# Antibody substitutions against a Microviridae nonstructural protein

This site on a nonstructural protein from Microviridae sp. poses a problem of mixed chemistry. Aromatic and aliphatic side chains lie among acidic and basic ones, alongside exposed strand backbone. An antibody has to cover the nonpolar surface while compensating the polar groups for the water they lose.

Target sequence: MRLEIFSVFDIALGAFGRPMFLNSVGQAMRSFSDEVNRKSDDNNMYRHPEDFALFHCGTWVDDDGSFEVFDRPQRLTNAVDVLVKEN

Starting antibody Fv: VH: QVQLVQSGGEVKKPGASVKVSCKASGYTFTYSDYSWVRQAPGQGLEWMGWINPNSGLTNYEQKFQGRVTMTTDTSTGTAYMELRSLTSDDTAVYYCARDEEEDYLSPTVRAMAVWGQGTTVTVSS VL: DIQLTQSPDSLAVSLGERATINCKSSQSLLSPSVGVNFLAWYQQKPGQPPKLLIYWASTRASGVPDRFSGSGSGTDFTLTISSLQAEDVAVYYCQQGFLSPRTFGGGTKVDIK

Backbone model:
Amino acid sequence: MRLEIFSVFDIALGAFGRPMFLNSVGQAMRSFSDEVNRKSDDNNMYRHPEDFALFHCGTWVDDDGSFEVFDRPQRLTNAVDVLVKEN
Amino acid sequence: QVQLVQSGGEVKKPGASVKVSCKASGYTFTYSDYSWVRQAPGQGLEWMGWINPNSGLTNYEQKFQGRVTMTTDTSTGTAYMELRSLTSDDTAVYYCARDEEEDYLSPTVRAMAVWGQGTTVTVSS
Amino acid sequence: DIQLTQSPDSLAVSLGERATINCKSSQSLLSPSVGVNFLAWYQQKPGQPPKLLIYWASTRASGVPDRFSGSGSGTDFTLTISSLQAEDVAVYYCQQGFLSPRTFGGGTKVDIK
């Protein structure tokens, strides 16, 4: 089994959030998009989407417990680009 | 150095499709988003959409939704834009562009620093 | 969508004099938490692709001469050419990257008087 490793970068804090281990890039994109679009006063990704981006960091492999990481995290999307606008 | 080289100009009839290629070199293809921008003769710049080569995520301007497909081939470092159901209103120069590459830990620039030379598409009967 | 309105539509300026181009956004382009405005300026000469001049409203792109400067915040932005040169004859565009879709201003043509 291989799990893909993702993290959300918060530009205002200058930090990556806790890593998420998910089955696919598609699963990560859906989860990120759902959270960006969750309307709440305490959801900074909805309120300030210009500050957040989703990154793919690498893969965890259960066969030998190894981490296969990229030379640098690869941006998958900015939050502004998955925000669903309501008019 | 860092450059985007587009496919050559094309003359099309109404109802046809066009697919423009954009070959990137001199940098890591997957580090940037790629935008497509067109410019009709004597007119301003019109943003069509973009694609992220890592996720395959696309975002199209509403007027092109349903007629445009943007893709990438990471093995060759090439971005593609296909526009279908062409009309004379689609006569334009089509540019590909890469976002300004800053430190990925800085605020994204969300501006296009590297541009292809443009591809002229002429739609006439 | 965010609309950008440029003024003037065209401008004639004597060599060596100041050229000023305005861009007004239908909504704020400022991220208060990061402190940047997602506004860029481009120069386009006839037969050429656009060239990025300014990003984040006031940061000069690499290789851009010092006579080009950007200012403003929120909804009102200005591109200034402090001493117009012959090679600065072009159309200038503002562009916002605050929200998707990205949008351009209508352009400002700068000519020598």

All structures and binding effects here are model predictions, and experiments might show something different. Numbering is sequential along each chain and follows no antibody scheme. Each trial is compared with the template, the best design up to that point.

## Trial 1: heavy-chain Y31D

Heavy-chain Tyr31, in CDR-H1, rests against target Arg72. With aspartate in its place, computed binding goes down. Asp31 only grazes the arginine, and heavy-chain Thr30 loses its hydrogen bond to target Gln74. An opposite charge apparently cannot replace the broad contact of the ring.

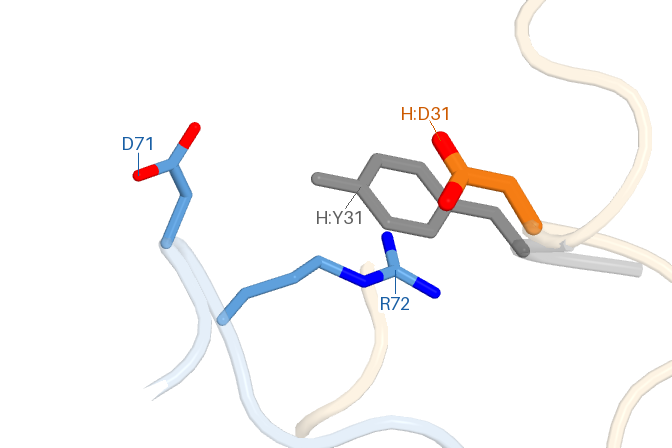
Heavy-chain Y31D, with the old side chain in gray, the new one in orange, and target Asp71 and Arg72 in blue. Only one of the repeated predictions is pictured each time, with dashes for its possible hydrogen bonds; the description keeps to bonds found in a majority of the models.

## Trial 2: heavy-chain Y31Q

Glutamine, which is polar but neutral, replaces the same tyrosine beside target Arg72. Computed binding falls sharply. The variant has no reliable predicted pose, so its contacts cannot be interpreted.

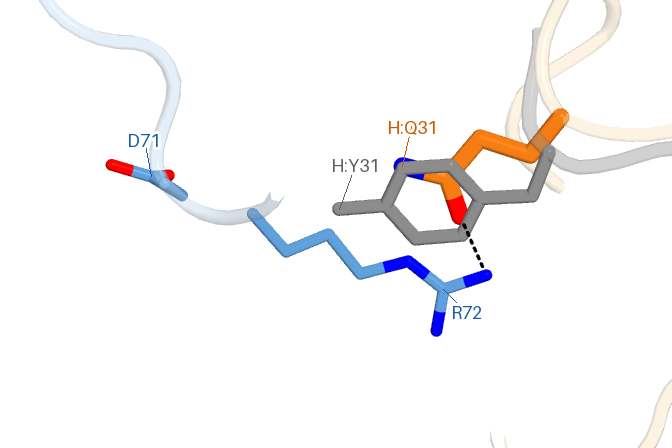
Heavy-chain Y31Q beside target Asp71 and Arg72.

## Trial 3: heavy-chain N52L

In CDR-H2, heavy-chain Asn52 hydrogen-bonds to the backbone of target Arg75 and Leu76 and lies against the latter. Leucine here sends computed binding far down. The antibody's placement becomes uncertain, plausibly because leucine, although similar in size, cannot satisfy the strand's polar backbone.

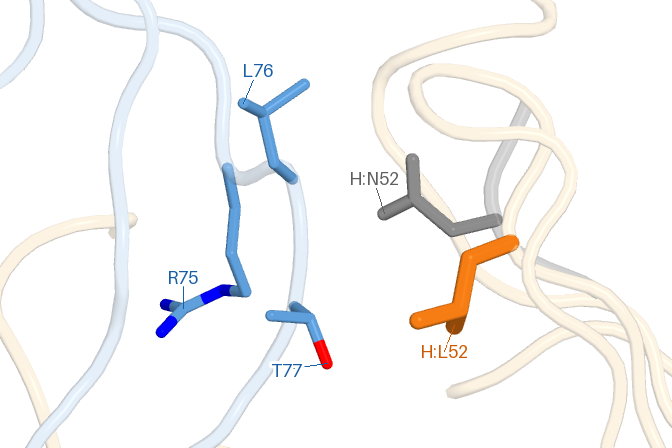
Heavy-chain N52L with target Arg75, Leu76 and Thr77.

## Trial 4: heavy-chain Y31S

Serine keeps a hydroxyl at heavy-chain position 31 in place of the tyrosine that meets target Arg72. Computed binding drops steeply. No dependable pose emerges, though the result is consistent with a need for the ring.

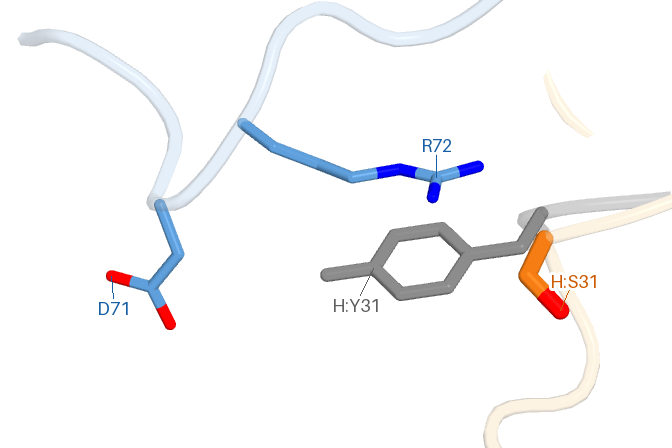
Heavy-chain Y31S, overlaid on the template's pose, near target Asp71 and Arg72.

## Trial 5: light-chain S33R

Light-chain Ser33, in CDR-L1, hydrogen-bonds to target Asp51. With arginine there, computed binding goes up, and the variant becomes the template. Arg33 forms salt bridges with target Asp10 and Asp51 and lies along target Ala12 and His48. A long, positive side chain probably suits this acidic patch by supplying both complementary charge and contact surface.

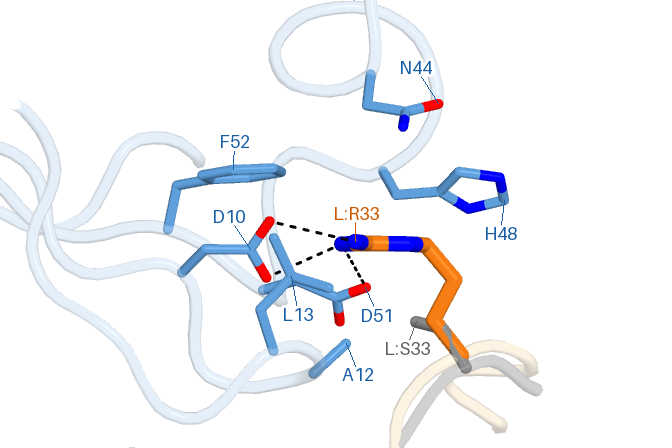
Light-chain S33R among target residues including Asp10, Ala12, His48 and Asp51.

## Trial 6: light-chain L99E and S100H

In CDR-L3, light-chain Leu99 skims target Val80 and Leu83, while light-chain Ser100 skims target Val80, Asp81 and Lys85. Changing them to glutamate and histidine leaves computed binding about level, and the template stays.

Glu99 makes a salt bridge with target Lys85, and His100 hydrogen-bonds to target Asp81. However, light-chain Asp1 loses its own bridge to that lysine, so the pair may largely trade one interaction for another.

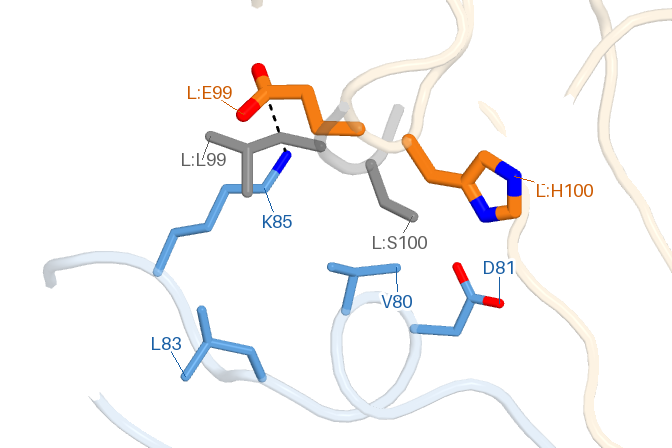
Light-chain L99E and S100H with target Val80, Asp81, Leu83 and Lys85.

## Trial 7: heavy-chain N54M and light-chain F38P

Methionine replaces heavy-chain Asn54 in CDR-H2, which touches target Gln74 and hydrogen-bonds to the backbone of target Arg75. Proline replaces light-chain Phe38 in CDR-L1, which lies against target Glu50. The result is a large fall in computed binding.

Met54 meets target His56, Gln74 and Leu76, but neighboring heavy-chain Ser55 loses its hold on that leucine. Pro38 makes no consistent target contact. Crowding by methionine or loop distortion by proline could be responsible, and this trial cannot separate them.

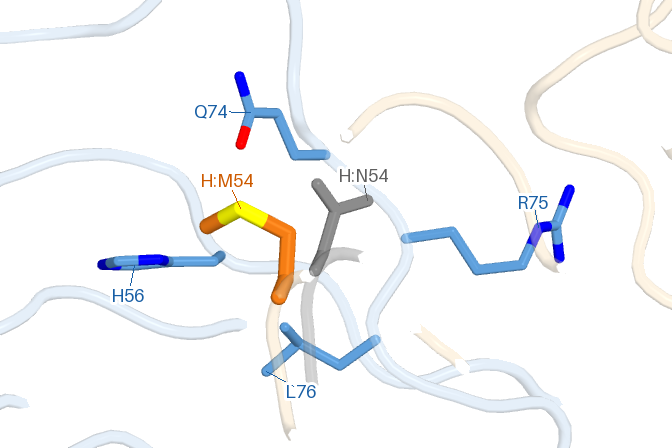
Heavy-chain N54M with target His56, Gln74, Arg75 and Leu76.

## Trial 8: heavy-chain N54A and light-chain S31H

The same heavy-chain Asn54, beside target Gln74 and Arg75, becomes alanine. Light-chain Ser31 in CDR-L1, which touches target Glu50 and hydrogen-bonds to target Asp51, becomes histidine. Computed binding rises, and both substitutions enter the template.

Ala54 makes only glancing contact, while His31 lies against target Glu50 and hydrogen-bonds to its backbone. Heavy-chain Ser106 also gains a backbone hydrogen bond to target Arg75. An easier fit against the strand may contribute, but neither substitution can be credited alone.

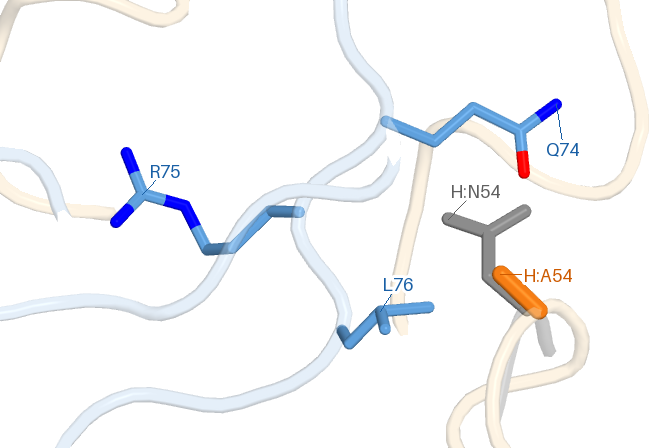
Heavy-chain N54A beside target Gln74, Arg75 and Leu76.

## Trial 9: heavy-chain T108P

Heavy-chain Thr108, in CDR-H3, contacts target Arg75 and hydrogen-bonds to target Asn78. Computed binding hardly moves with proline, so the template keeps threonine. Pro108 retains only the arginine contact, suggesting that the hydrogen bond adds little or that proline's rigidity offsets its loss.

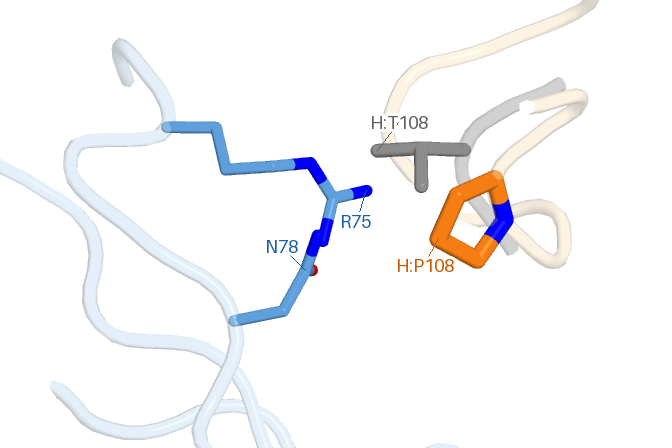
Heavy-chain T108P with target Arg75 and Asn78.

## Trial 10: heavy-chain W50F

Heavy-chain Trp50, in CDR-H2, sits against target Asp81. Phenylalanine raises computed binding and is carried forward. It touches the same aspartate, so the contacts do not explain the gain, although the smaller ring may fit more easily.

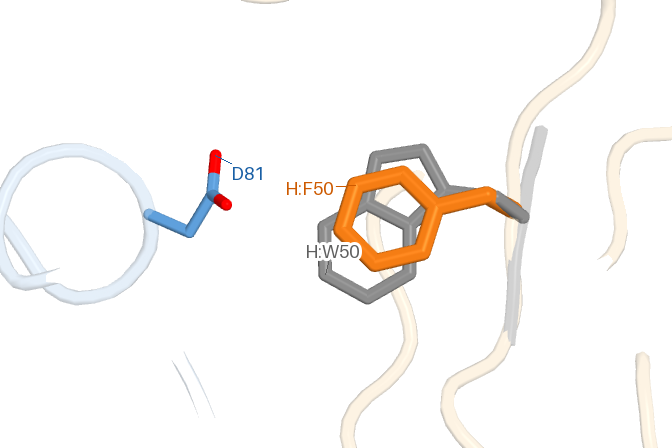
Heavy-chain W50F next to target Asp81.

## Trial 11: heavy-chain S55D

Heavy-chain Ser55, in CDR-H2, nestles against target Met29 and Leu76 and hydrogen-bonds to the leucine's backbone. On changing it to aspartate, computed binding plunges. The pose cannot be predicted with confidence, but burying a carboxylate among nonpolar side chains is a likely cost.

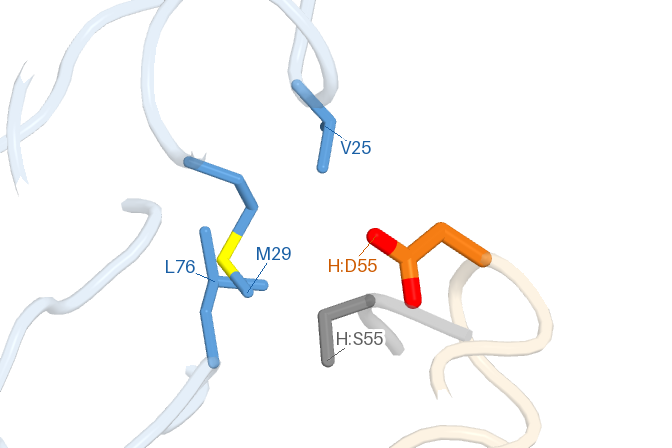
Heavy-chain S55D, overlaid on the template's pose, with target Val25, Met29 and Leu76.

## Trial 12: heavy-chain A54Q

Heavy-chain Ala54 only brushes target Val25, Gln74, Arg75 and Leu76. Glutamine takes computed binding down by a wide margin. It hydrogen-bonds to target His56 and Gln74, while heavy-chain Thr30 loses its bond to the latter. New bonds evidently do not ensure a gain, and the methionine and alanine trials also fit a preference for a short side chain here.

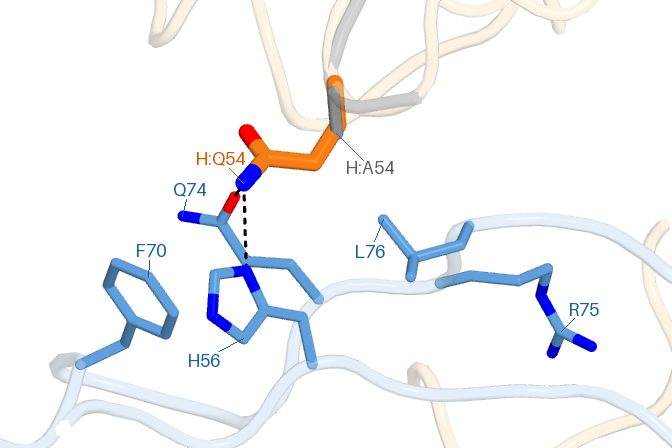
Heavy-chain A54Q with target His56, Phe70, Gln74, Arg75 and Leu76.

## Trial 13: heavy-chain F50Y and S106N

Tyrosine replaces heavy-chain Phe50 against target Asp81. Asparagine replaces heavy-chain Ser106 in CDR-H3, whose backbone hydrogen-bonds to target Arg75. Together they lower computed binding.

Both contacts persist, and Tyr50 adds a hydrogen bond to the aspartate. The contacts therefore leave the decline unexplained, and either substitution could cause it.

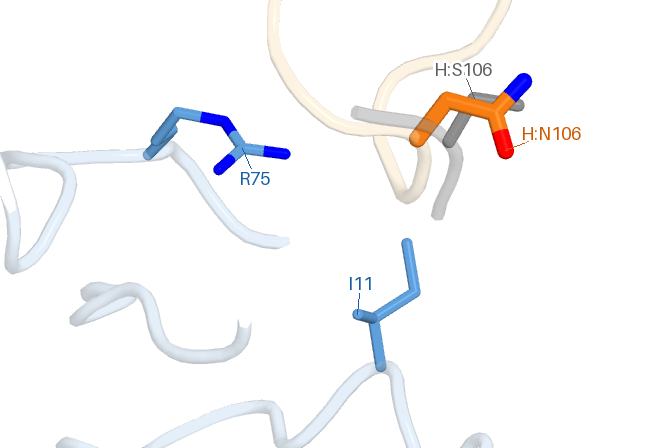
Heavy-chain S106N with target Ile11 and Arg75.

## Trial 14: heavy-chain F50D and light-chain R33Q

Heavy-chain Phe50, beside target Asp81, becomes aspartate. Light-chain Arg33, which in this template forms salt bridges with target Glu50 and Asp51 and touches target Ala12 and His48, becomes glutamine. Computed binding goes far down.

Asp50 has no stable target contact, and Gln33 keeps only the alanine. Removing the salt bridges and placing an acid near another acid are both plausible costs, in unknown proportion.

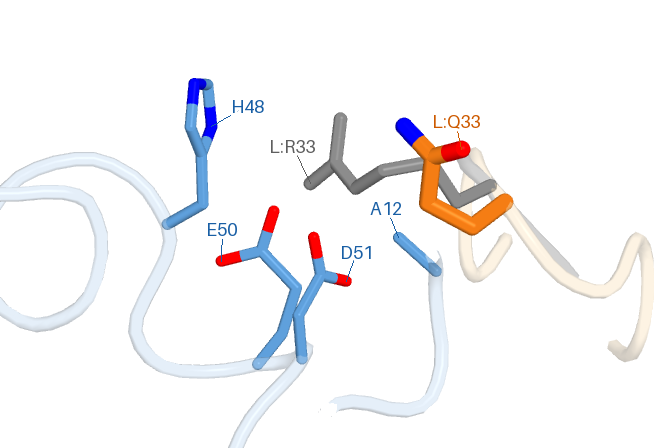
Light-chain R33Q with target Ala12, His48, Glu50 and Asp51.

## Trial 15: heavy-chain Y31L

Heavy-chain Tyr31 now rests against both target Arg72 and Gln74. With leucine, computed binding declines. Leu31 reaches only the glutamine, and heavy-chain Glu101 loses a salt bridge to the arginine. As acidic, neutral polar and aliphatic replacements all fall short, the flat aromatic face probably matters.

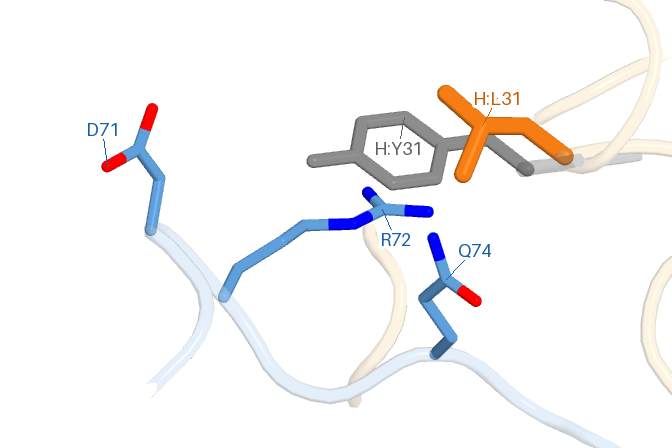
Heavy-chain Y31L with target Asp71, Arg72 and Gln74.

## Trial 16: heavy-chain T30V

Heavy-chain Thr30, in CDR-H1, hydrogen-bonds to target Gln74, and valine swaps its hydroxyl for a methyl. Computed binding is essentially unchanged, so threonine stays. Val30 still touches the glutamine. The hydrogen bond seems dispensable, which makes its loss an unlikely explanation for trials 1 and 12.

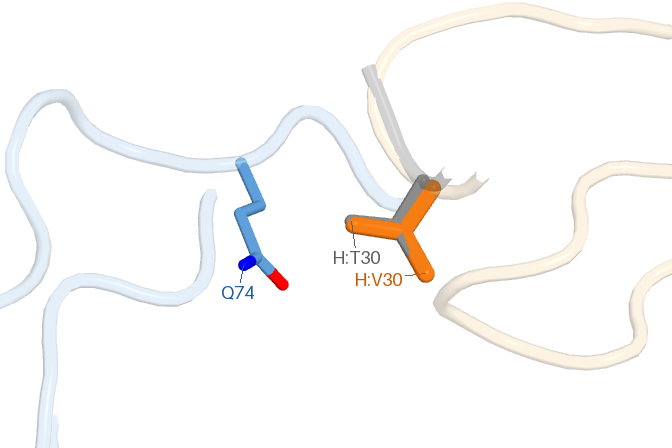
Heavy-chain T30V beside target Gln74.

## Trial 17: heavy-chain N59Y and light-chain H31N

Tyrosine replaces heavy-chain Asn59 in CDR-H2, which grazes target Asp81. Asparagine replaces light-chain His31, which touches target Glu50 and hydrogen-bonds to its backbone. Computed binding goes up, and both are kept.

Tyr59 lies loosely by target Asp81 and Lys85, while Asn31 keeps contact with target Glu50 and hydrogen-bonds to target Asp51. Light-chain Phe98 and Leu99 gain contacts with target Glu50 and Val80, respectively. The light chain may be better seated, though each substitution's share is unknown.

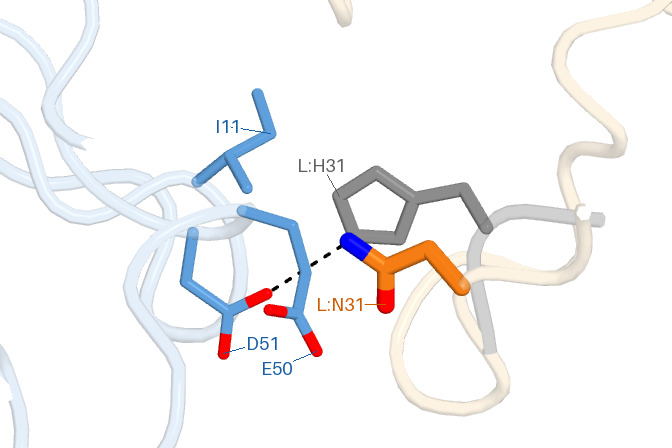
Light-chain H31N with target Ile11, Glu50 and Asp51.

## The resulting design

The best design is the variant from trial 17, whose computed binding is far above that of the starting antibody. It carries heavy-chain W50F, N54A and N59Y with light-chain S31N and S33R, and its interface is predicted with confidence.

Final sequence: VH: QVQLVQSGGEVKKPGASVKVSCKASGYTFTYSDYSWVRQAPGQGLEWMGFINPASGLTYYEQKFQGRVTMTTDTSTGTAYMELRSLTSDDTAVYYCARDEEEDYLSPTVRAMAVWGQGTTVTVSS VL: DIQLTQSPDSLAVSLGERATINCKSSQSLLNPRVGVNFLAWYQQKPGQPPKLLIYWASTRASGVPDRFSGSGSGTDFTLTISSLQAEDVAVYYCQQGFLSPRTFGGGTKVDIK

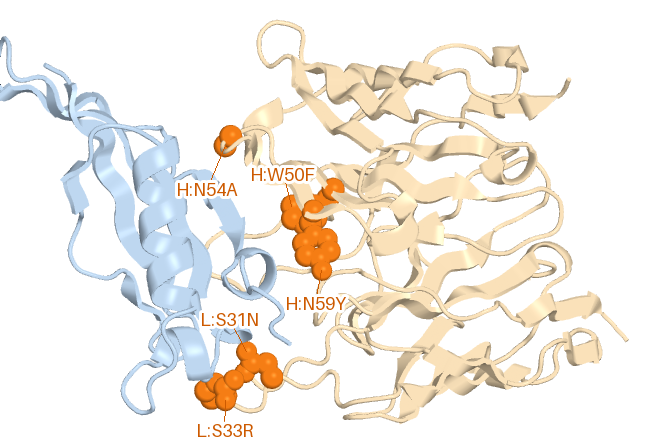
The whole final complex, with the target in pale blue, the antibody in pale orange and side chains that differ from the start as orange spheres.

## What this target wants from a binder

Along the target strand from Gln74 to Leu76, the predictions favor compact, neutral partners for the backbone, as heavy-chain Asn52 and Ser55 provide, with a short residue at heavy-chain position 54. They also favor tyrosine at heavy-chain position 31 against target Arg72, and phenylalanine at heavy-chain position 50 beside target Asp81. At target Glu50 and Asp51, they favor a long cation, light-chain Arg33, accompanied in the best design by a neutral hydrogen-bond donor, light-chain Asn31.

Heavy-chain Tyr104, Leu105 and Pro107 cover the nonpolar surface of target Phe9, Ile11, Phe16 and Phe55, although no trial tests them. Heavy-chain positions 30 and 108 and light-chain positions 99 and 100 tolerate the substitutions tried.

The predictions argue against losing the ring at heavy-chain position 31, and against leucine at 52, a long side chain at 54 or an acid at 55 of that chain. An acid at heavy-chain position 50, proline at light-chain position 38 and loss of the light-chain Arg33 charge are also suspect, though each is tested only as part of a pair.